The target is a bacterial carrier domain-containing protein, possibly just one domain of it.

Target sequence: MSENTYQPAILAFLREQFPDAVDDGPITETTPLMTSGVLDSLRIAVLMTFIRDRLGLLVPLEKIDAENFADVRSIAALLDEADPVPAATGGRR

Starting antibody Fv, numbered sequentially along its heavy (H:) and light (L:) chains: VH: QVQLVQSGAEVKKPGASVKVSCKAFGYTFTDHYMHWVRQAPGQGLEWVGWIDPDDGETRYAQKFQGRVTMTRDTSISTAYMELSRLRSDDTAVYYCARFSYDVLGRFKAYWGQGTMVTVSS VL: DIQMTQSPSSVSASVGDRVTIACQASQSVSKWLNWYQQRPGKAPQLLIYKASSLESGVPSRFSGSGSGTDFTLTINSLQPEDFATYYCQQIKDVPVTFGGGTKLEIK

All structures and outcomes described here are computational predictions, and none has been checked by experiment.

The first mutant, H:p.Val103Ser, comes out level with the starting design, which remains the baseline. In CDR-H3, H:Val103 rests against target Met48, Thr49 and Arg52, all helical residues. The smaller, polar serine keeps Met48 and Arg52 but loses Thr49, which suggests that valine's extra hydrophobic surface contributes little.

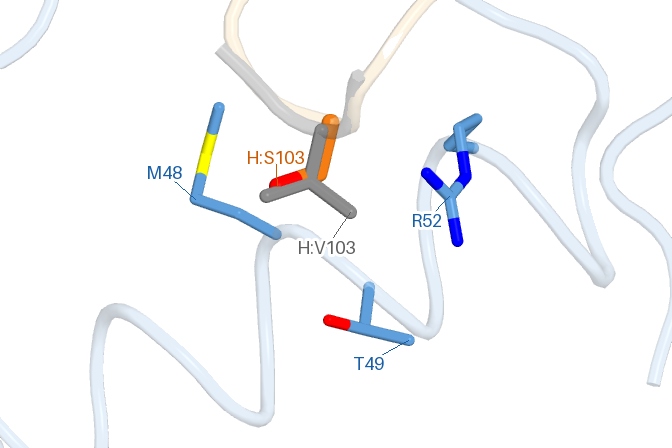
H:p.Val103Ser is shown with the old side chain in gray, the new one in orange, and target Met48, Thr49 and Arg52 in blue. Throughout, dashed lines are the polar contacts of just the one model drawn; a bond that most other predictions lack is treated as absent in the text.

H:p.Tyr101Arg is strongly disfavored by the calculation and is dropped. This CDR-H3 tyrosine lies against target Leu58, Pro86 and Thr89, while its backbone hydrogen-bonds to target Arg52. The arginine mutant cannot be placed reliably, so its contacts are unknown. A flexible, charged side chain is probably a poor substitute for a flat ring on this largely nonpolar patch.

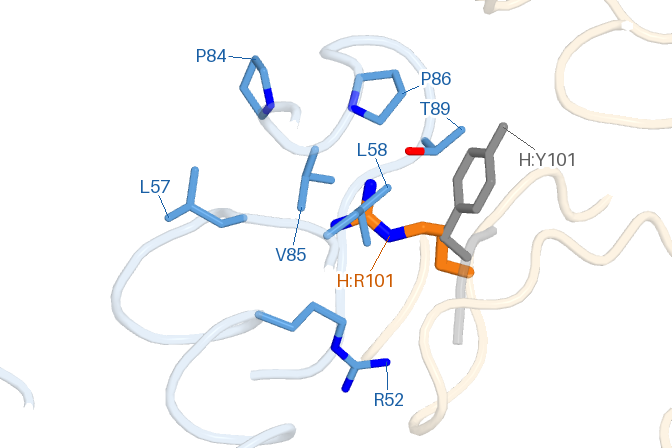
H:p.Tyr101Arg is laid onto the baseline's pose, near target Arg52, Leu58, Pro86 and Thr89.

With H:p.Asp102Asn, the prediction hardly moves, and the baseline stands. Both side chains at this CDR-H3 position only graze target Arg52 and Leu58, so the negative charge appears dispensable. Elsewhere, a hydrogen bond forms between the backbones of L:Ile91 and target Ala88, without evident benefit.

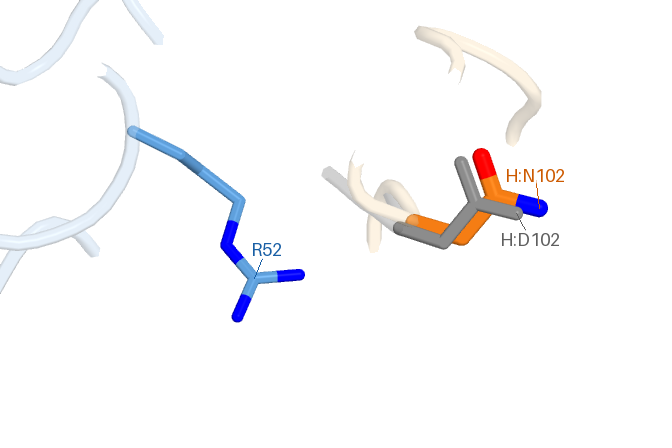
H:p.Asp102Asn is shown beside target Arg52.

H:p.His35Val is neither favored nor disfavored, and is not kept. The CDR-H1 histidine hydrogen-bonds to the backbone of target Ala88, whereas valine has no lasting contact with the target. Meanwhile, H:Trp50 settles against target Ala87, Ala88 and Gly90, which may offset the lost bond.

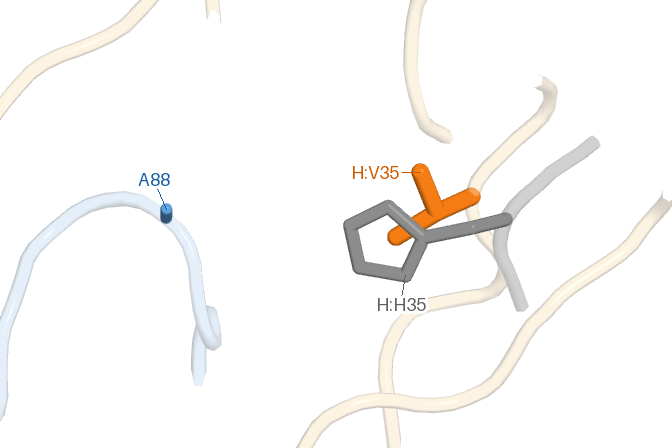
H:p.His35Val is shown beside target Ala88.

The calculation is also indifferent to H:p.Tyr33Phe in CDR-H1, so tyrosine stays. Either ring sits against target Thr89 and Gly90. Because the change removes only the hydroxyl, the ring seems to be the useful part of this side chain.

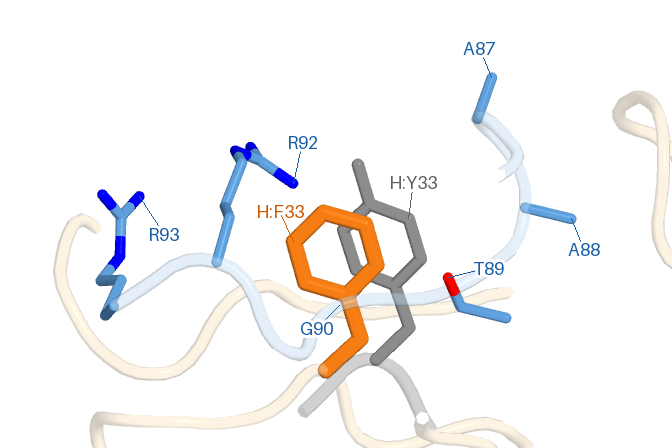
H:p.Tyr33Phe appears with target residues including Thr89 and Gly90.

H:p.Asp31Glu ties with the baseline and is set aside. Lengthening this CDR-H1 acid by one methylene shifts its glancing contacts from target Arg92 and Arg93 to Gly91 and Arg92. Neither acid forms a salt bridge in these models, despite the opposite charges nearby.

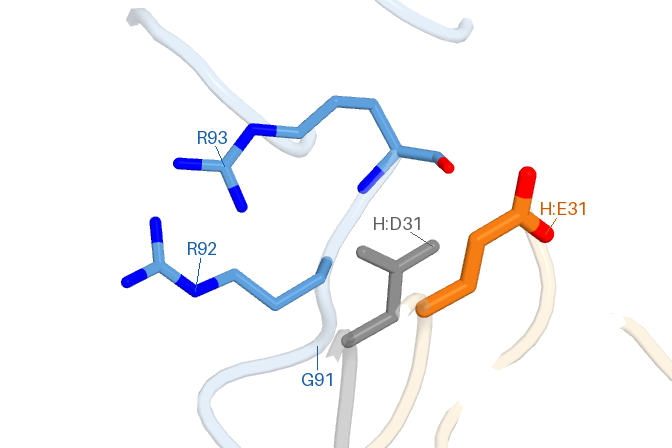
H:p.Asp31Glu is drawn with target Gly91, Arg92 and Arg93.

H:p.Leu104Phe is a better predicted binder and becomes the baseline. The CDR-H3 leucine leans on target Leu61, and their backbones share a hydrogen bond. Phenylalanine preserves both interactions and also reaches target Ile64. The larger ring likely buries more of this hydrophobic patch while leaving the backbone pairing intact.

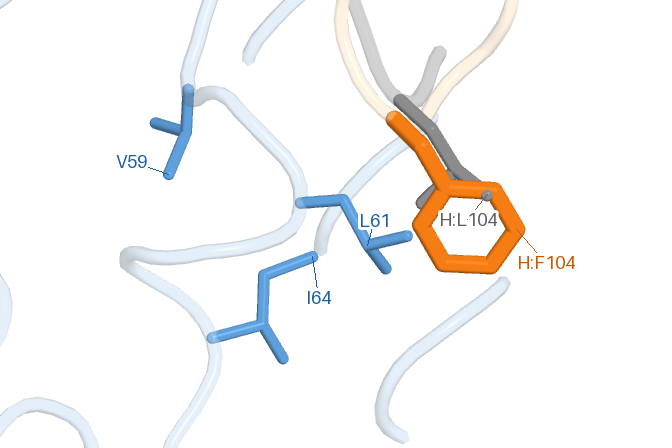
H:p.Leu104Phe is shown with target Val59, Leu61 and Ile64.

Against this new baseline, H:p.Asp102Glu makes no appreciable difference and is not retained. Glutamate, like aspartate, only brushes target Arg52. Elsewhere, H:Asp52 gains a salt bridge to target Arg93, H:Phe104 meets target Met48, and L:Ile91 pairs its backbone with that of target Ala88. Additional contacts in a model do not guarantee a better prediction.

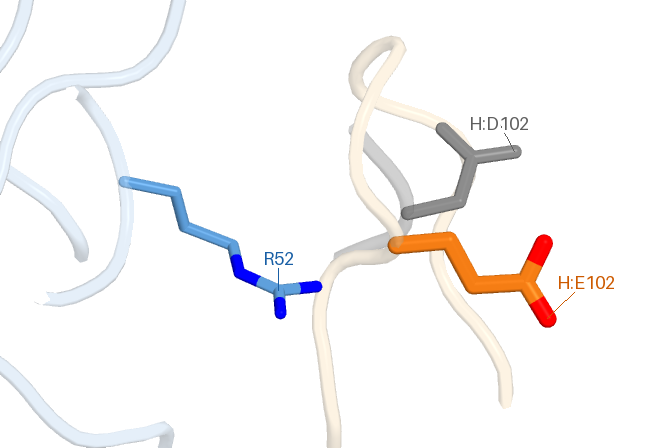
H:p.Asp102Glu appears next to target Arg52.

H:p.Phe99Lys comes out behind in the prediction and is discarded. Either residue at this CDR-H3 position has only marginal contact with target Thr89, and H:Phe107 gains a contact with that threonine, so the contacts do not explain the loss. One possibility is that phenylalanine supports the loop from within, where a charge would be hard to accommodate.

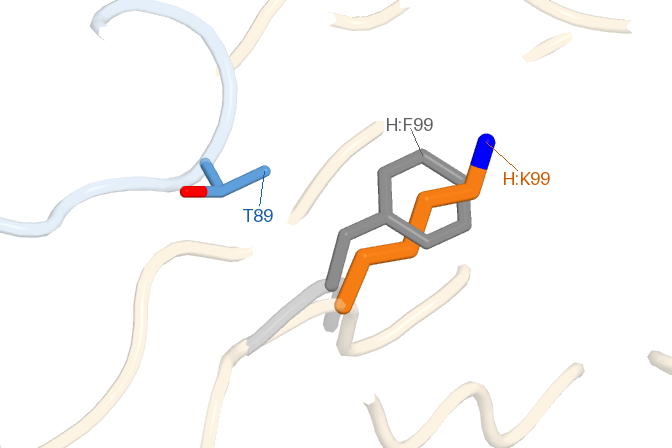
H:p.Phe99Lys is drawn beside target Thr89.

The CDR-H2 mutant H:p.Asp54Glu is on a par with the baseline, which stays in place. Aspartate lies against target Arg92 and forms a salt bridge with it, while glutamate merely skims target Arg93. That bridge appears to be worth little, perhaps because water competes for charges near the end of the target chain.

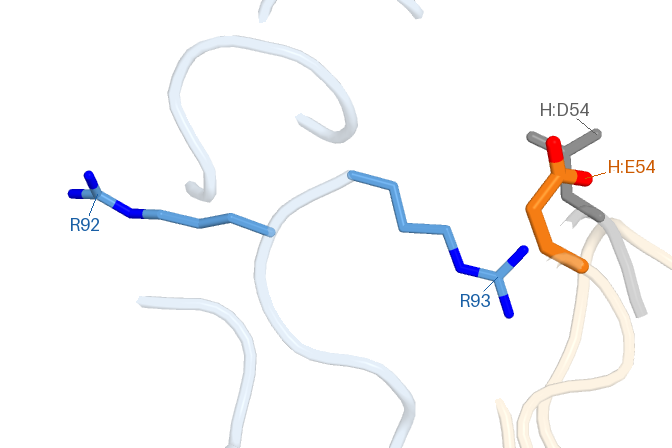
H:p.Asp54Glu is shown with target Arg92 and Arg93.

H:p.Phe104Thr is a poorer predicted binder, so phenylalanine is retained. Threonine keeps the backbone hydrogen bond and the contact with target Leu61 but falls short of target Ile64. Leucine and threonine both miss Ile64 and both trail phenylalanine, supporting the inference that hydrophobic reach matters here.

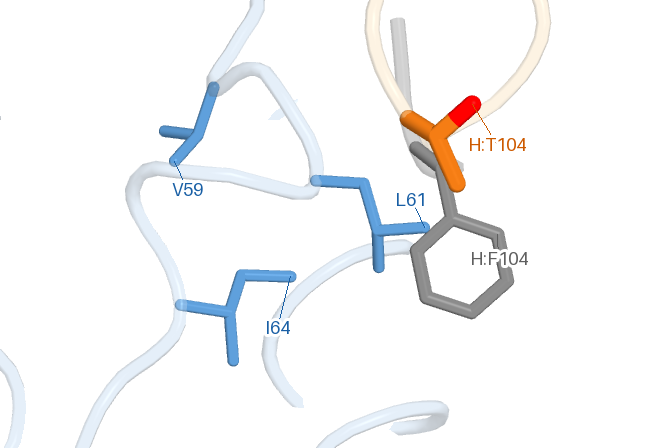
H:p.Phe104Thr appears with target Val59, Leu61 and Ile64.

In CDR-L3, L:p.Asp93Tyr leaves the prediction essentially unchanged and is not adopted. Aspartate sits at the fringe of target Ala87 and Ala88, and tyrosine, for all its bulk, only grazes Ala88. H:Asp54 picks up a contact and a salt bridge with target Arg93, to no net advantage.

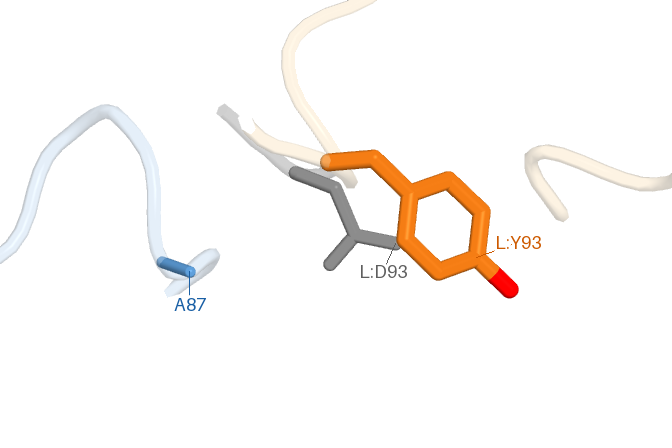
L:p.Asp93Tyr is shown beside target Ala87.

The calculation favors H:p.Tyr33Trp, which joins H:Phe104 in the baseline. Tyrosine covers target Thr89 and Gly90, whereas tryptophan covers Ala88 and Gly90, and L:Ile91 gains a backbone hydrogen bond with target Ala88. Small residues such as alanine and glycine leave their backbone accessible to a broad, flat ring. Since phenylalanine and tyrosine behave alike here, the larger indole surface is a plausible source of the gain.

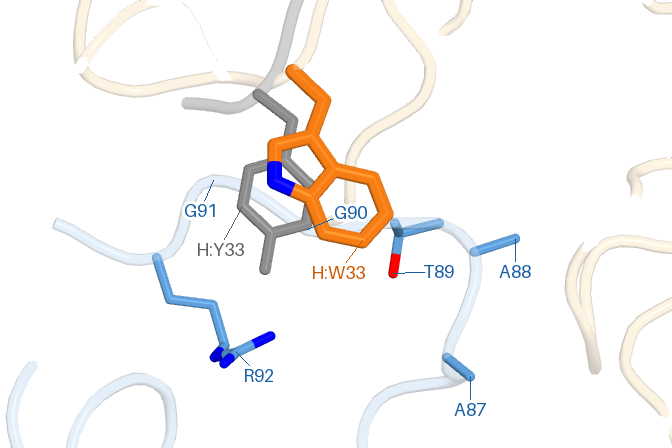
H:p.Tyr33Trp is drawn along the target segment from Ala87 to Arg92.

H:p.Asp31Tyr comes out neither ahead nor behind, and aspartate stays. In the current baseline, H:Asp31 rests against target Arg93, while tyrosine finds no consistent partner. Taken with the glutamate mutant, this suggests that the position contributes little.

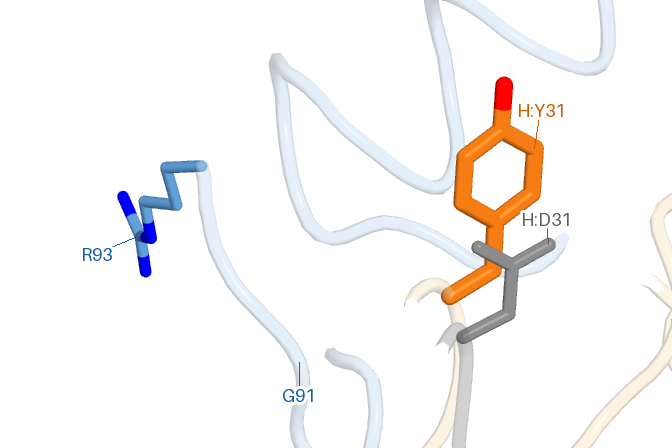
H:p.Asp31Tyr is shown with target Gly91 and Arg93.

H:p.Asp54Leu is a comparable predicted binder and is not carried forward. Aspartate has no persistent target contact in this baseline, and leucine comes to lie against target Arg93. With both a longer acid and a hydrophobic residue tolerated, the position shows no clear chemical preference.

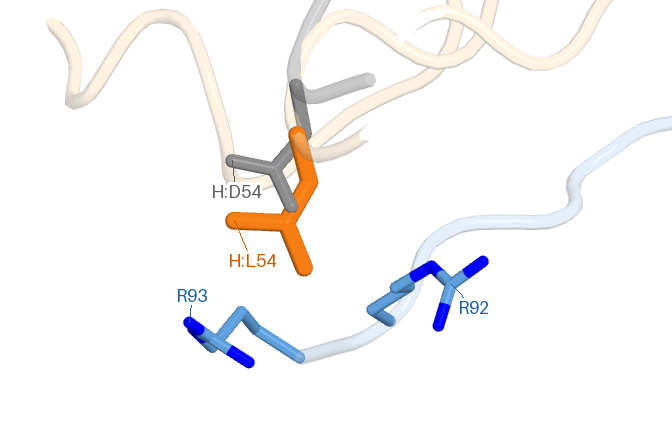
H:p.Asp54Leu appears with target Arg92 and Arg93.

The prediction for L:p.Lys92Leu matches that for the baseline, so lysine remains. This CDR-L3 residue hydrogen-bonds to target Ala87 backbone to backbone, which may explain why its side chain can vary. Leucine keeps that bond and adds another to target Ala88, and H:Trp33 gains contact with target Thr89. Possibly balancing these gains, the backbone bonds from H:Phe104 to target Leu61 and from L:Ile91 to target Ala88 are lost.

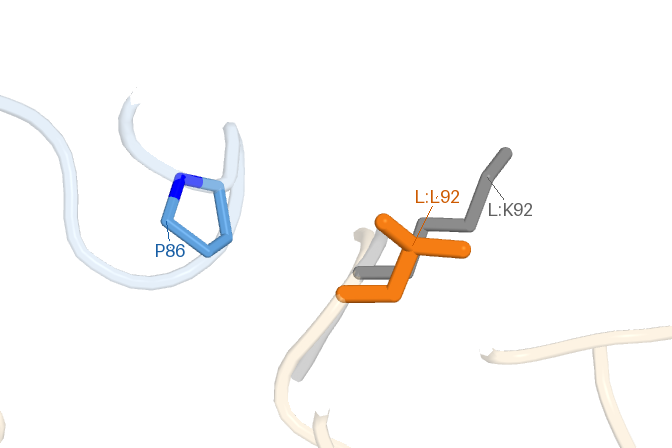
L:p.Lys92Leu is drawn beside target Pro86.

H:p.Tyr101Trp comes out ahead in the prediction and is kept. Tryptophan preserves the backbone hydrogen bond to target Arg52 and the packing against target Leu58 and Pro86, and it hydrogen-bonds to target Thr89, which tyrosine simply rests against. H:Trp33 also gains contact with Thr89, while H:His35 loses its bond to target Ala88. The indole probably suits this site by combining a wide nonpolar face with a hydrogen-bond donor. Arginine offers donors too, but lacks the aromatic ring and brings a charge.

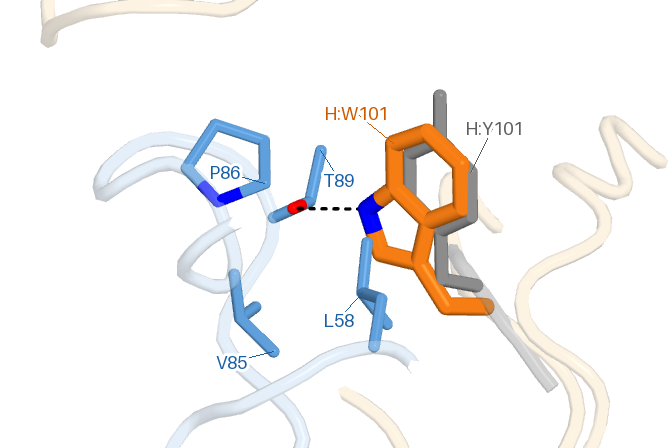
H:p.Tyr101Trp is shown with target Leu58, Val85, Pro86 and Thr89.

The best design overall is H:p.Tyr33Trp + H:p.Tyr101Trp + H:p.Leu104Phe. It is a far better predicted binder than the starting design, and its interface is modelled with confidence.

Final sequence: VH: QVQLVQSGAEVKKPGASVKVSCKAFGYTFTDHWMHWVRQAPGQGLEWVGWIDPDDGETRYAQKFQGRVTMTRDTSISTAYMELSRLRSDDTAVYYCARFSWDVFGRFKAYWGQGTMVTVSS VL: DIQMTQSPSSVSASVGDRVTIACQASQSVSKWLNWYQQRPGKAPQLLIYKASSLESGVPSRFSGSGSGTDFTLTINSLQPEDFATYYCQQIKDVPVTFGGGTKLEIK

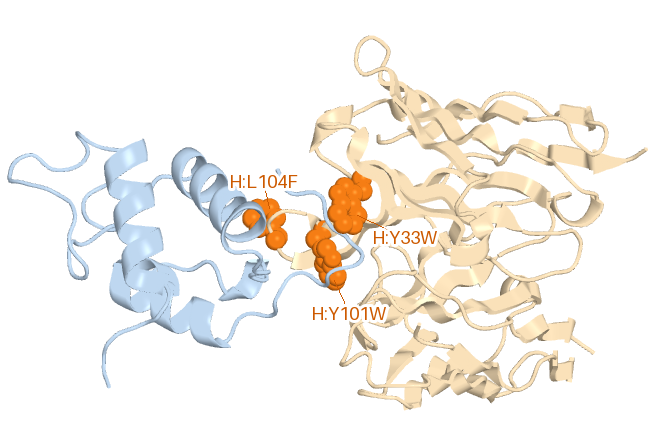
The whole final complex shows the target in pale blue and the binder in pale orange, with side chains that differ from the start as orange spheres.

Against this target, the predictions favor large aromatic side chains at three heavy-chain positions. Tryptophan at H:33 spreads over the target loop from Ala88 to Gly91. Tryptophan at H:101 covers target Leu58 and Pro86 and hydrogen-bonds to Thr89. Phenylalanine at H:104 spans target Leu61 and Ile64.

Around these rings, the backbones of H:101, H:104, L:91 and L:92 hydrogen-bond to target Arg52, Leu61, Ala88 and Ala87, respectively. The final model also places L:Trp32 against target Leu58, Asp83 and Pro86, and L:Val94 against target Ala88, with salt bridges from H:Asp52 to target Arg93 and from L:Lys31 to target Asp83. No mutant tests those four binder residues, so their preferences remain open.

The changes tried at H:31, H:35, H:54, H:102, H:103, L:92 and L:93 make little predicted difference, even when they alter charge. What the predictions argue against is giving up a CDR-H3 ring, whether for a small polar residue at H:104 or for a positive charge at H:99 or, above all, H:101.